# Designing a minibinder for purine-nucleoside phosphorylase

An aspartate in a loop of purine-nucleoside phosphorylase places a negative charge at one end of a largely hydrophobic site. This enzyme is the target, and the binder is a 63-residue miniprotein.

Target sequence: MKALGASRLLLSNAAGCMNMDWKKGDLMLVDDHINLLPEDPLHGPNDSAKGPHFPDMSEAYTSDLKDKIVQMAAELNVELRRGIYAAVQGPNLETAAEYRMLKSLGADAVGMSTVPEVKVANHIGLPCAAISVLTDMCNPDALEPVDIQDIIATARTSEKALISLTLKFLENTHPS

Starting binder: QHYFHGLTLAILFNDDPDDDDDLVMAEPHYRGDLDDMDPDDRRVYDAFARMYERILEALRRRR

Structure prediction before any mutation:
């Protein structure tokens, strides 16, 4: 990535929302993440200790980029939430108790992506930021089956805001 | 939790003011096996993939 002349990475994903003060279609700037993804599905009995390589993740999502995105959202009059993204393996975390667990850990949104890309970016020193589209509400007190048409409509309400932010992010790209 | 939550859009930017090509690479990426999606999850996935493609089109036209 960096060897190709890239200077910044912007990620977007779709995530379930666990913050009940927010609504479907909101955009959430990822302040930090909780990684619950397995490292390698081919693990042997001793694979849990991959070695001493622990990249510095103290600023996994670049503060300067986050600050600029917040400013851009304000200039565009786009409501932008901020919170913690939890990455999980798959649909196995769908019970009310599991959502309560993720929320008690500090997560505002849950999905199955993004974290591997952020880890690579941090390993190579590439500044990065991520924005989640909150596609569905994961209310542990009122779990509902997914409404496909509602999620598709949610994508449409989020699209204009996300395009505007991405274009403005491109325009405000030169570190001075 | 649904399989369409495995979709990621990644956009790489070039900030060199002397280089007219300020978009290095952009692609939707799915973390998972698309063959595991039921038809309803696939419809949602396709809708988000098309949204991401429209974002990429907007970026390219801006150049």
């Amino acid at each position: 990535m960096k060897a190709l002349g890239a200077s910044r990475l912007l990620l977007s994903n779709a995530a379930g929302c666990m913050n009940m003060d927010w609504k479907k279609g909101d955009l959430m700037l990822v302040d930090d993440h909780i990684n619950l993804l397995p490292e390698d599905p081919l693990h042997g009995p001793n694979d849990s200790a991959k070695g001493p390589h622990f990249p510095d993740m103290s600023e996994a999502y670049t503060s300067d980029l986050k600050d600029k995105i917040v400013q851009m959202a304000a200039e565009l009059n786009v409501e932008l939430r901020r919170g913690i993204y939890a990455a999980v393996q798959g649909p196995n975390l769908e019970t009310a108790a599991e959502y309560r667990m993720l929320k008690s850990l500090g997560a505002d949104a849950v999905g199955m992506s993004t974290v591997p890309e952020v880890k690579v970016a941090n390993h190579i020193g590439l500044p990065c930021a991520a924005i989640s589209v909150l596609t569905d509400m994961c209310n542990p007190d009122a779990l509902e089956p997914v409404d496909i048409q509602d999620i598709i409509a949610t994508a449409r309400t989020s699209e204009k805001a996300l395009i505007s932010l991405t274009l403005k992010f491109l325009e405000n790209t030169h570190p001075s | 939790q649904h399989y369409f939550h495995g979709l990621t859009l990644a956009i790489l930017f070039n900030d060199d003011p002397d280089d007219d090509d300020d978009l290095v690479m952009a692609e939707p990426h799915y973390r998972g096996d698309l063959d595991d999606m039921d038809p309803d999850d696939r419809r949602v996935y396709d809708a988000f993939a098309r949204m991401y493609e429209r974002i990429l089109e907007a970026l390219r036209r801006r150049r």

That aspartate, D136, meets the binder's N-terminal loop. The binder's first strand pairs with target residues R8 to S12, and its helix lies along the target from I148 to L170. Every structure here, and every gain, loss or tie, is a computed estimate and not a measurement. Each step tests one or two binder swaps against the incumbent, the best design so far.

## The strands

Q: Step 1 changes L to M at position 12, in the first strand. What happens?

A: Predicted affinity holds about level, so the starting design remains the incumbent. Leucine rests against the target's M1, A6 and L9. Methionine, also hydrophobic, keeps only A6, at no evident cost.

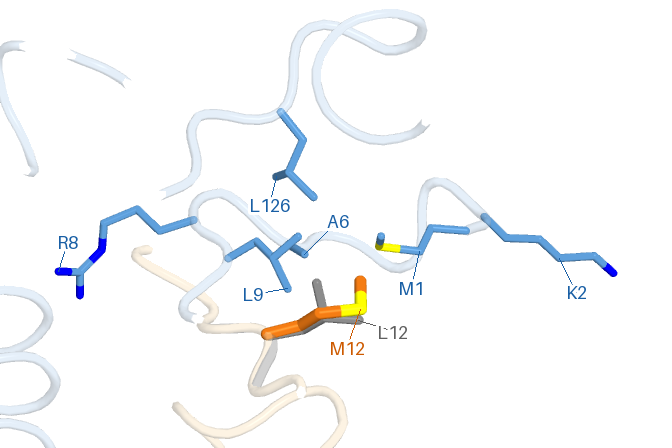
L to M at position 12 near target M1, A6 and L9, with the old side chain gray, the new one orange and target residues blue. Here and below, any dashes link polar atoms that lie close in one sampled model; the discussion ignores those that don't recur across predictions.

Q: How does step 2 fare, with V to T at position 24, in the second strand, and R to Q at loop position 31?

A: It scores about the same and is set aside. Binder V24 lies against target L4 and A6, and R31 against P116. Their replacements only graze the target, which suggests these contacts contribute little.

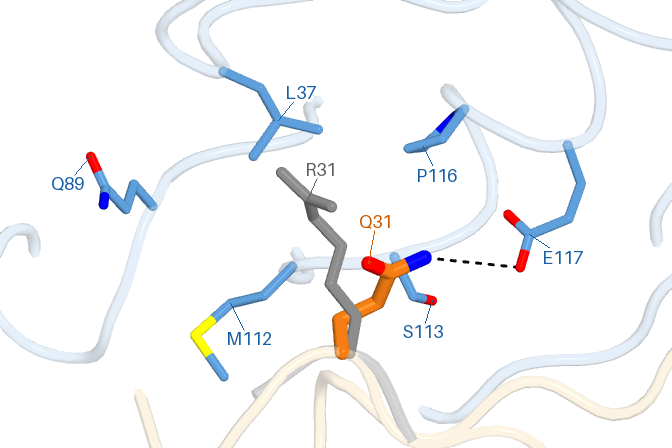
R to Q at position 31, with target M112 and P116.

## The N-terminal loop and the helix

Q: What comes of step 3, H to R at position 2, in the N-terminal loop?

A: The prediction is essentially a tie, and histidine stays. Arginine trades contact with target V146 for a salt bridge to D136 and a hydrogen bond to Y99. The charges match, but bring no clear gain here.

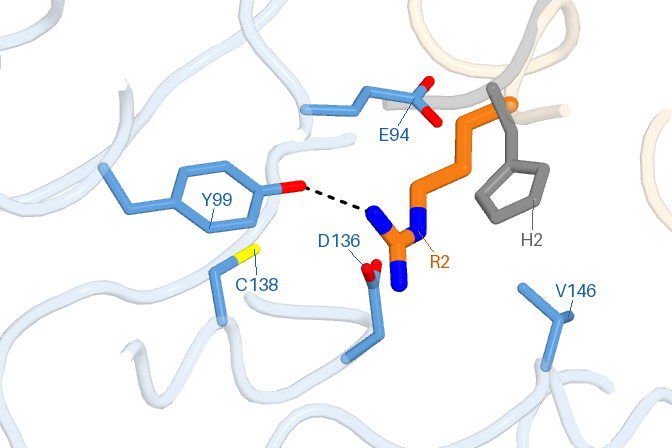
H to R at position 2, with target Y99, D136 and V146.

Q: Step 4 reverses a helix charge, R to E at position 43. Does it matter?

A: Predicted affinity hardly moves, and the swap is dropped. Arginine only brushes target I148, Q149 and I152. Glutamate settles against both isoleucines and hydrogen-bonds to Q149, yet the added contacts do not translate into an advantage.

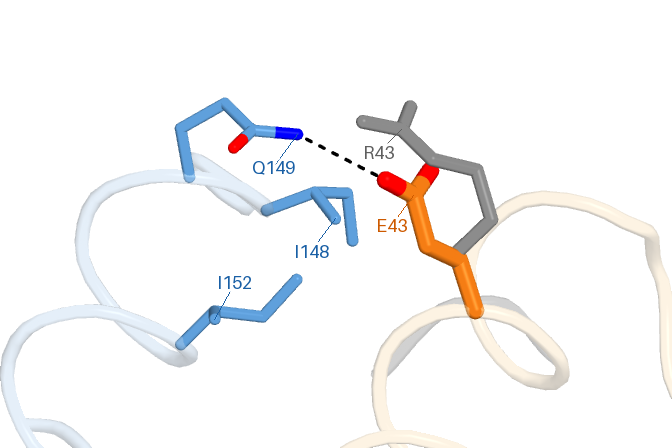
R to E at position 43, with target I148, Q149 and I152.

Q: What about step 5, with Q to G at position 1 and F to W at position 4?

A: Predicted affinity rises, and both swaps enter the incumbent. Glycine gives up most of the contact with target P91. Tryptophan keeps phenylalanine's contact with I151 and adds packing and a hydrogen bond with T135. Its larger ring and NH group may suit this partly polar spot, but neighboring hydrogen bonds also rearrange, and neither swap is tested alone.

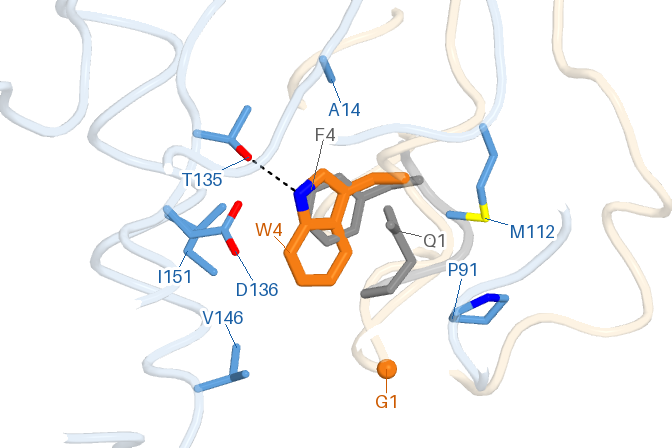
F to W at position 4 and Q to G at position 1, with target P91, T135 and I151.

Q: Step 6 changes L to A at position 59, late in the helix. How does it compare?

A: It scores below the incumbent and is discarded. Leucine covers target T166, L167 and L170, while alanine scarcely reaches the two leucines. Lost hydrophobic packing is a plausible cause in this design.

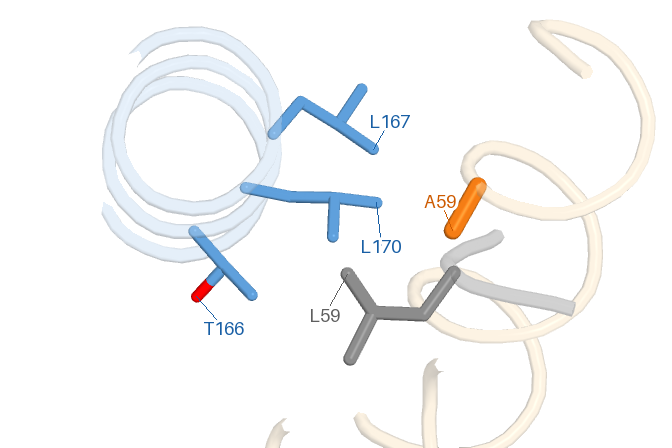
L to A at position 59, with target T166, L167 and L170.

## Along the first strand

Q: Step 7 tries L to M at position 12 on the updated incumbent. What results?

A: Predicted affinity is about the same, so leucine stays. Methionine keeps target A6 and exchanges L9 for M1, one nonpolar contact for another.

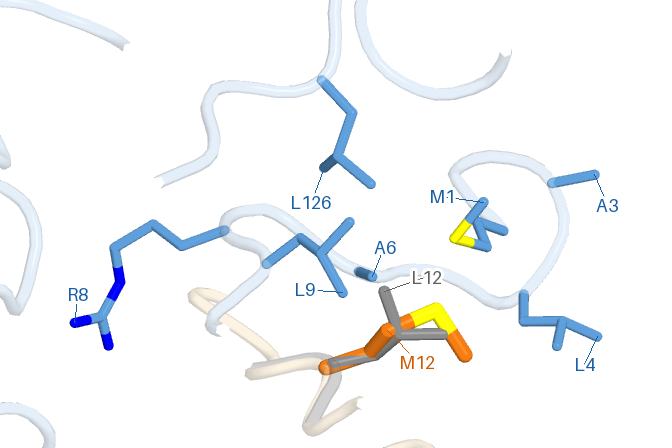
L to M at position 12, with target M1, A6 and L9.

Q: How does step 8 turn out, with I to T at position 11 and L to A at position 12?

A: The pair is expected to hurt, and neither is kept. Threonine preserves the backbone pairing with target L10, but alanine largely loses leucine's contacts with A6 and L9. Both swaps reduce hydrophobic bulk, so either could be responsible.

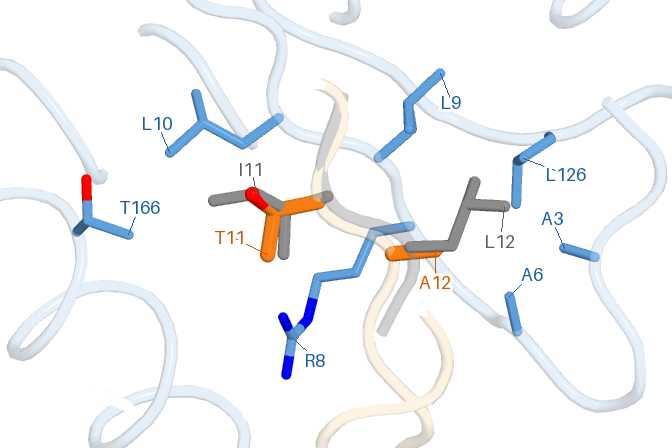
L to A at position 12 and I to T at position 11, with target A6, L9 and L10.

Q: And step 9, with I to L at position 11 and R to F at helix position 62?

A: It comes out even in the prediction, leaving the incumbent in place. Leucine keeps the backbone pairing and adds side-chain contact with target L10 and T166. Phenylalanine spreads from L167 to L170 and E171. Losses elsewhere, including binder W4 against target I151, may offset this.

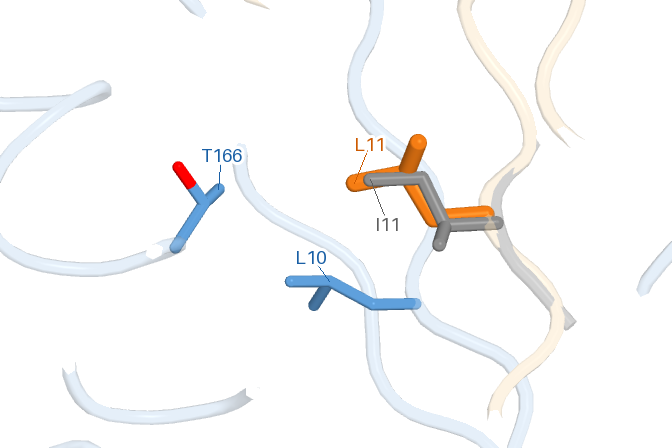
I to L at position 11, with target L10 and T166.

## The N-terminal loop and other parts of the interface

Q: Step 10 combines H to R at position 2 with I to V at helix position 55. What is the effect?

A: The design comes out ahead in the prediction, and both swaps carry forward. Arginine replaces a hydrogen bond to target Y99 with a salt bridge to D136. Valine keeps isoleucine's contacts with L162, I163 and T166, while binder F48 and A58 gain contacts, perhaps because the helix sits closer. Arginine alone ties in step 3, on an earlier incumbent, so the credit cannot be assigned.

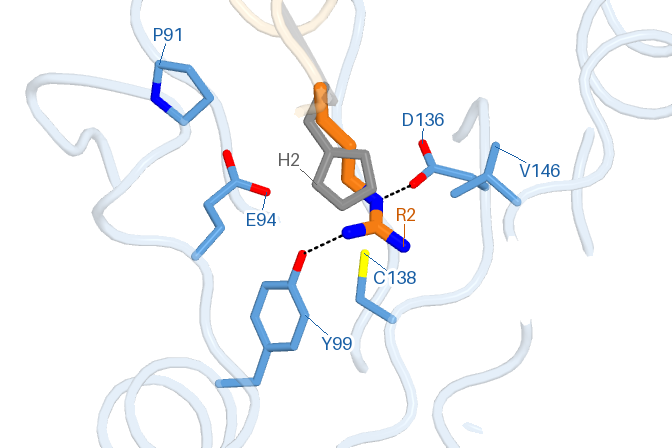
H to R at position 2, with target Y99 and D136.

Q: Where does L to M at position 12 stand in step 11?

A: It scores level with the incumbent and is not adopted. Methionine holds target A6 and lets go of L9. This position appears to accept either long hydrophobic side chain.

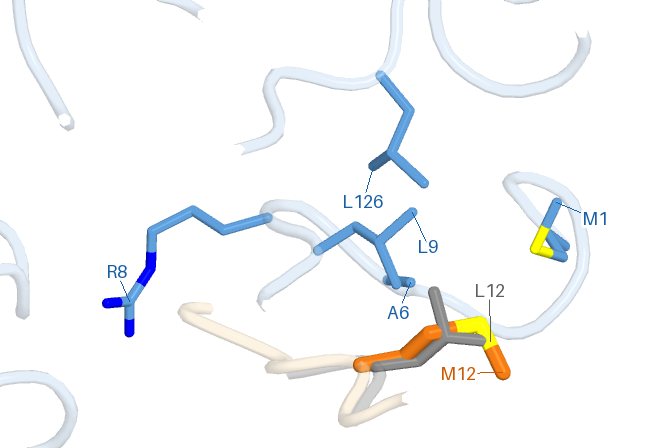
L to M at position 12, with target A6 and L9.

Q: Step 12 makes H to R at loop position 5 and A to V at strand position 10. What follows?

A: Predicted affinity is higher, and this becomes the incumbent. Arginine keeps the backbone bond to target M112 and forms a salt bridge with D136, replacing histidine's hydrogen bonds to G16, E94 and D136. Binder R2 now also pairs with target E94. Valine, a good strand former, reaches target L11, which alanine only skims. Charge pairing, strand packing or both may explain the gain.

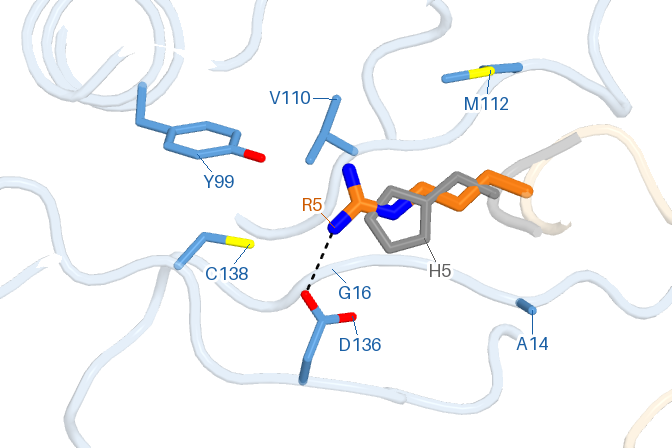
H to R at position 5, with target G16, M112 and D136.

Q: What does step 13, R to M at position 2, do?

A: Predicted affinity is little changed, and arginine stays. Methionine loses the salt bridges to target E94 and D136 and the hydrogen bond to Y99, but lies against E94 and V146. A charge at this position seems dispensable, perhaps because binder R5 already pairs with D136.

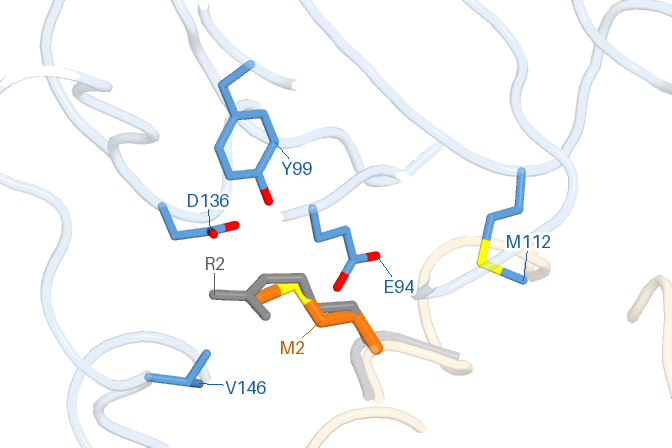
R to M at position 2, with target E94, Y99, D136 and V146.

Q: In step 14, how does H to K at position 29, in the second strand, perform?

A: It scores above the incumbent and is carried forward. Histidine hardly meets target E117, whereas the longer, positively charged lysine forms a salt bridge with it. As the only contact change from a lone swap, that bridge is the likely reason.

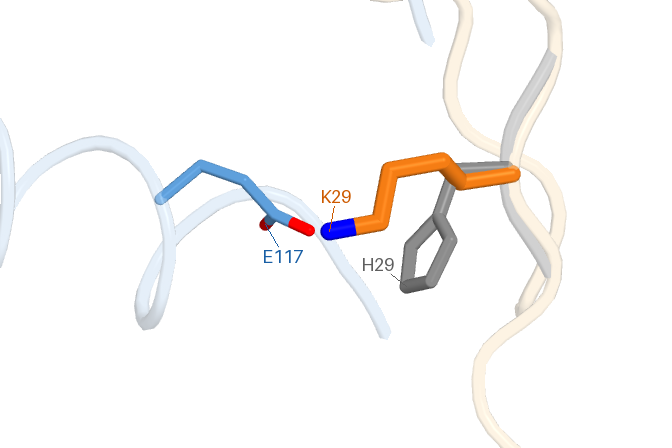
H to K at position 29, with target E117.

Q: Step 15 pairs D to Y at loop position 19 with L to A at position 59. What is the outcome?

A: The prediction shows no real difference, and both are left out. Position 19 has no lasting target contact either way. Alanine again loses most of the packing around target L167 and L170, but binder L23 and R62 now reach L170. They may compensate, so the penalty in step 6 seems to depend on context.

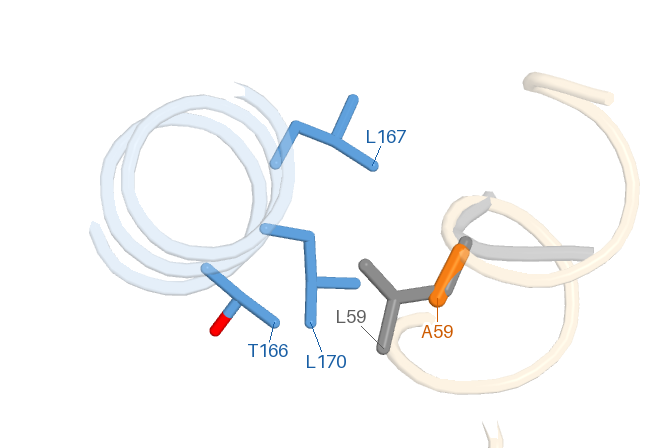
L to A at position 59, with target T166, L167 and L170.

Q: What about step 16, with R to H at position 2 and I to E at position 11?

A: Predicted affinity falls, so the incumbent stands. Histidine leaves a hydrogen bond to target E94 in place of the salt bridges to E94 and D136. Glutamate keeps the backbone pairing with target L10, but puts a charge beside that nonpolar residue. Since step 13 tolerates losing the bridges, glutamate is the likelier cause, though it is not tested alone.

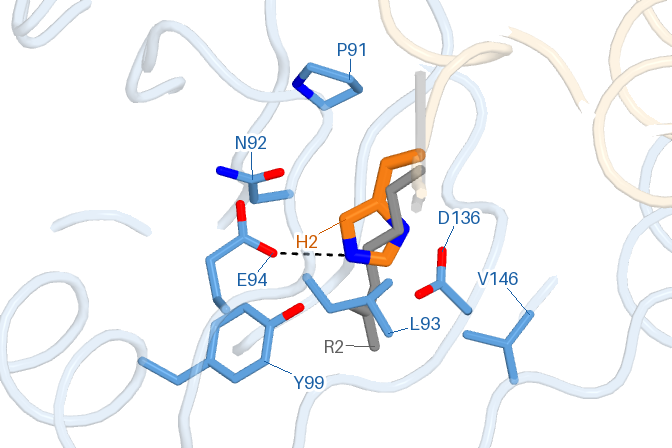
R to H at position 2, with target E94 and D136.

## The first strand and the loop beyond it

Q: How does step 17 compare, with L to V at strand position 9 and R to E at position 43?

A: It comes out behind in the prediction and is not kept. Valine retains the backbone bond to target S12 but loses leucine's side-chain contact there, and binder T8 slips off target L11. Glutamate again hydrogen-bonds to Q149. Its tie in step 4 points tentatively to the shorter valine as the cause.

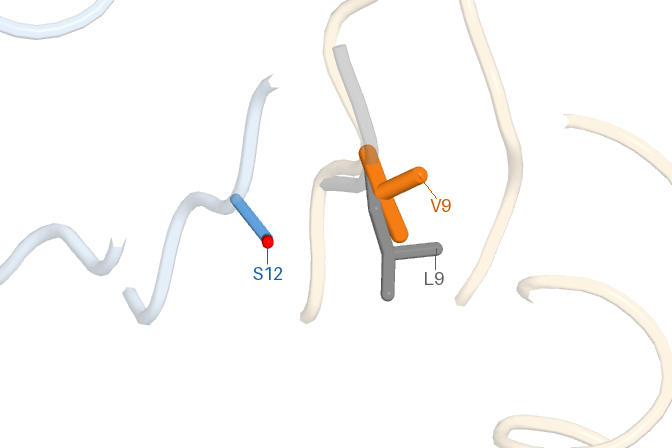
L to V at position 9, with target S12.

Q: Step 18 changes D to T at loop position 15. What happens?

A: The swap is expected to help and joins the incumbent. Aspartate hydrogen-bonds to target S7 and forms a salt bridge with R8. Threonine gives these up and nestles against S7, R8 and T173, while binder N14 gains a backbone hydrogen bond to target H174. A better-seated loop may outweigh the lost charge pair.

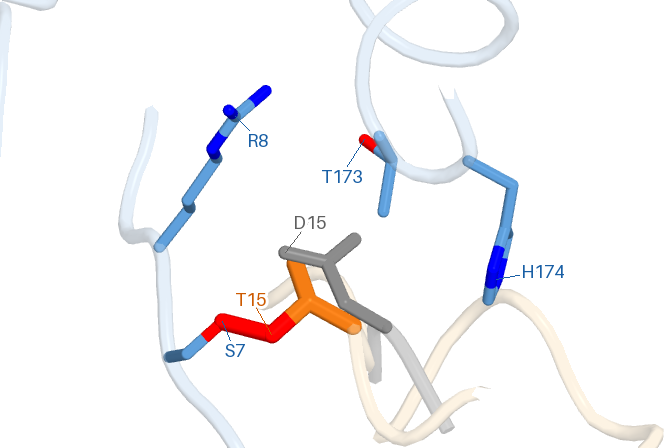
D to T at position 15, with target S7, R8 and T173.

## The whole interface

The design from step 18 is the best overall. Its predicted affinity is far higher than the starting binder's, and its interface is modelled with confidence.

Final binder: GRYWRGLTLVILFNTDPDDDDDLVMAEPKYRGDLDDMDPDDRRVYDAFARMYERVLEALRRRR

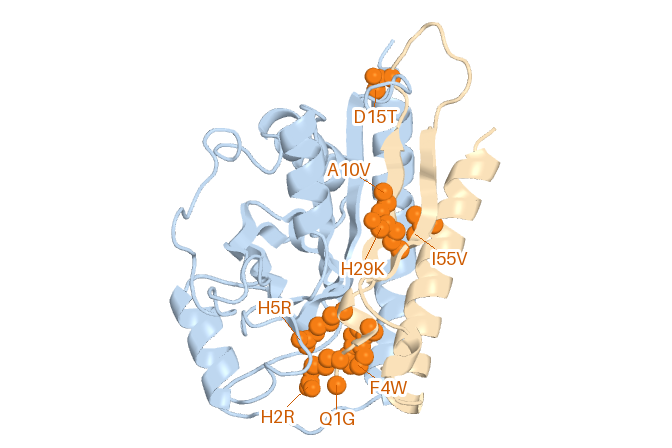
The final complex, with the target pale blue, the binder pale orange and side chains that differ from the start as orange spheres.

The predictions favor a binder strand that pairs its backbone with target R8, L10 and S12 and carries hydrophobic side chains: leucine at position 9, valine at 10, isoleucine or leucine at 11, and leucine or methionine at 12. On the helix, binder V44, F48, M51, V55 and L59 cover the target's largely nonpolar face, while Y52 hydrogen-bonds to S12 and N13. Of these helix positions, only 55 and 59 are varied.

Around this core, the favored design has tryptophan at position 4 against target I151 and arginine at 5 facing D136, though each arrives with another swap. Position 2 accepts arginine or methionine. The clearest single preferences are lysine at 29, opposite target E117, and threonine over aspartate at 15.

The predictions caution against shrinking positions 9 or 12 and against polar or charged residues at 11, all on evidence from paired swaps. Alanine at 59 is also a risk. Added contacts, even salt bridges, do not by themselves ensure higher predicted affinity.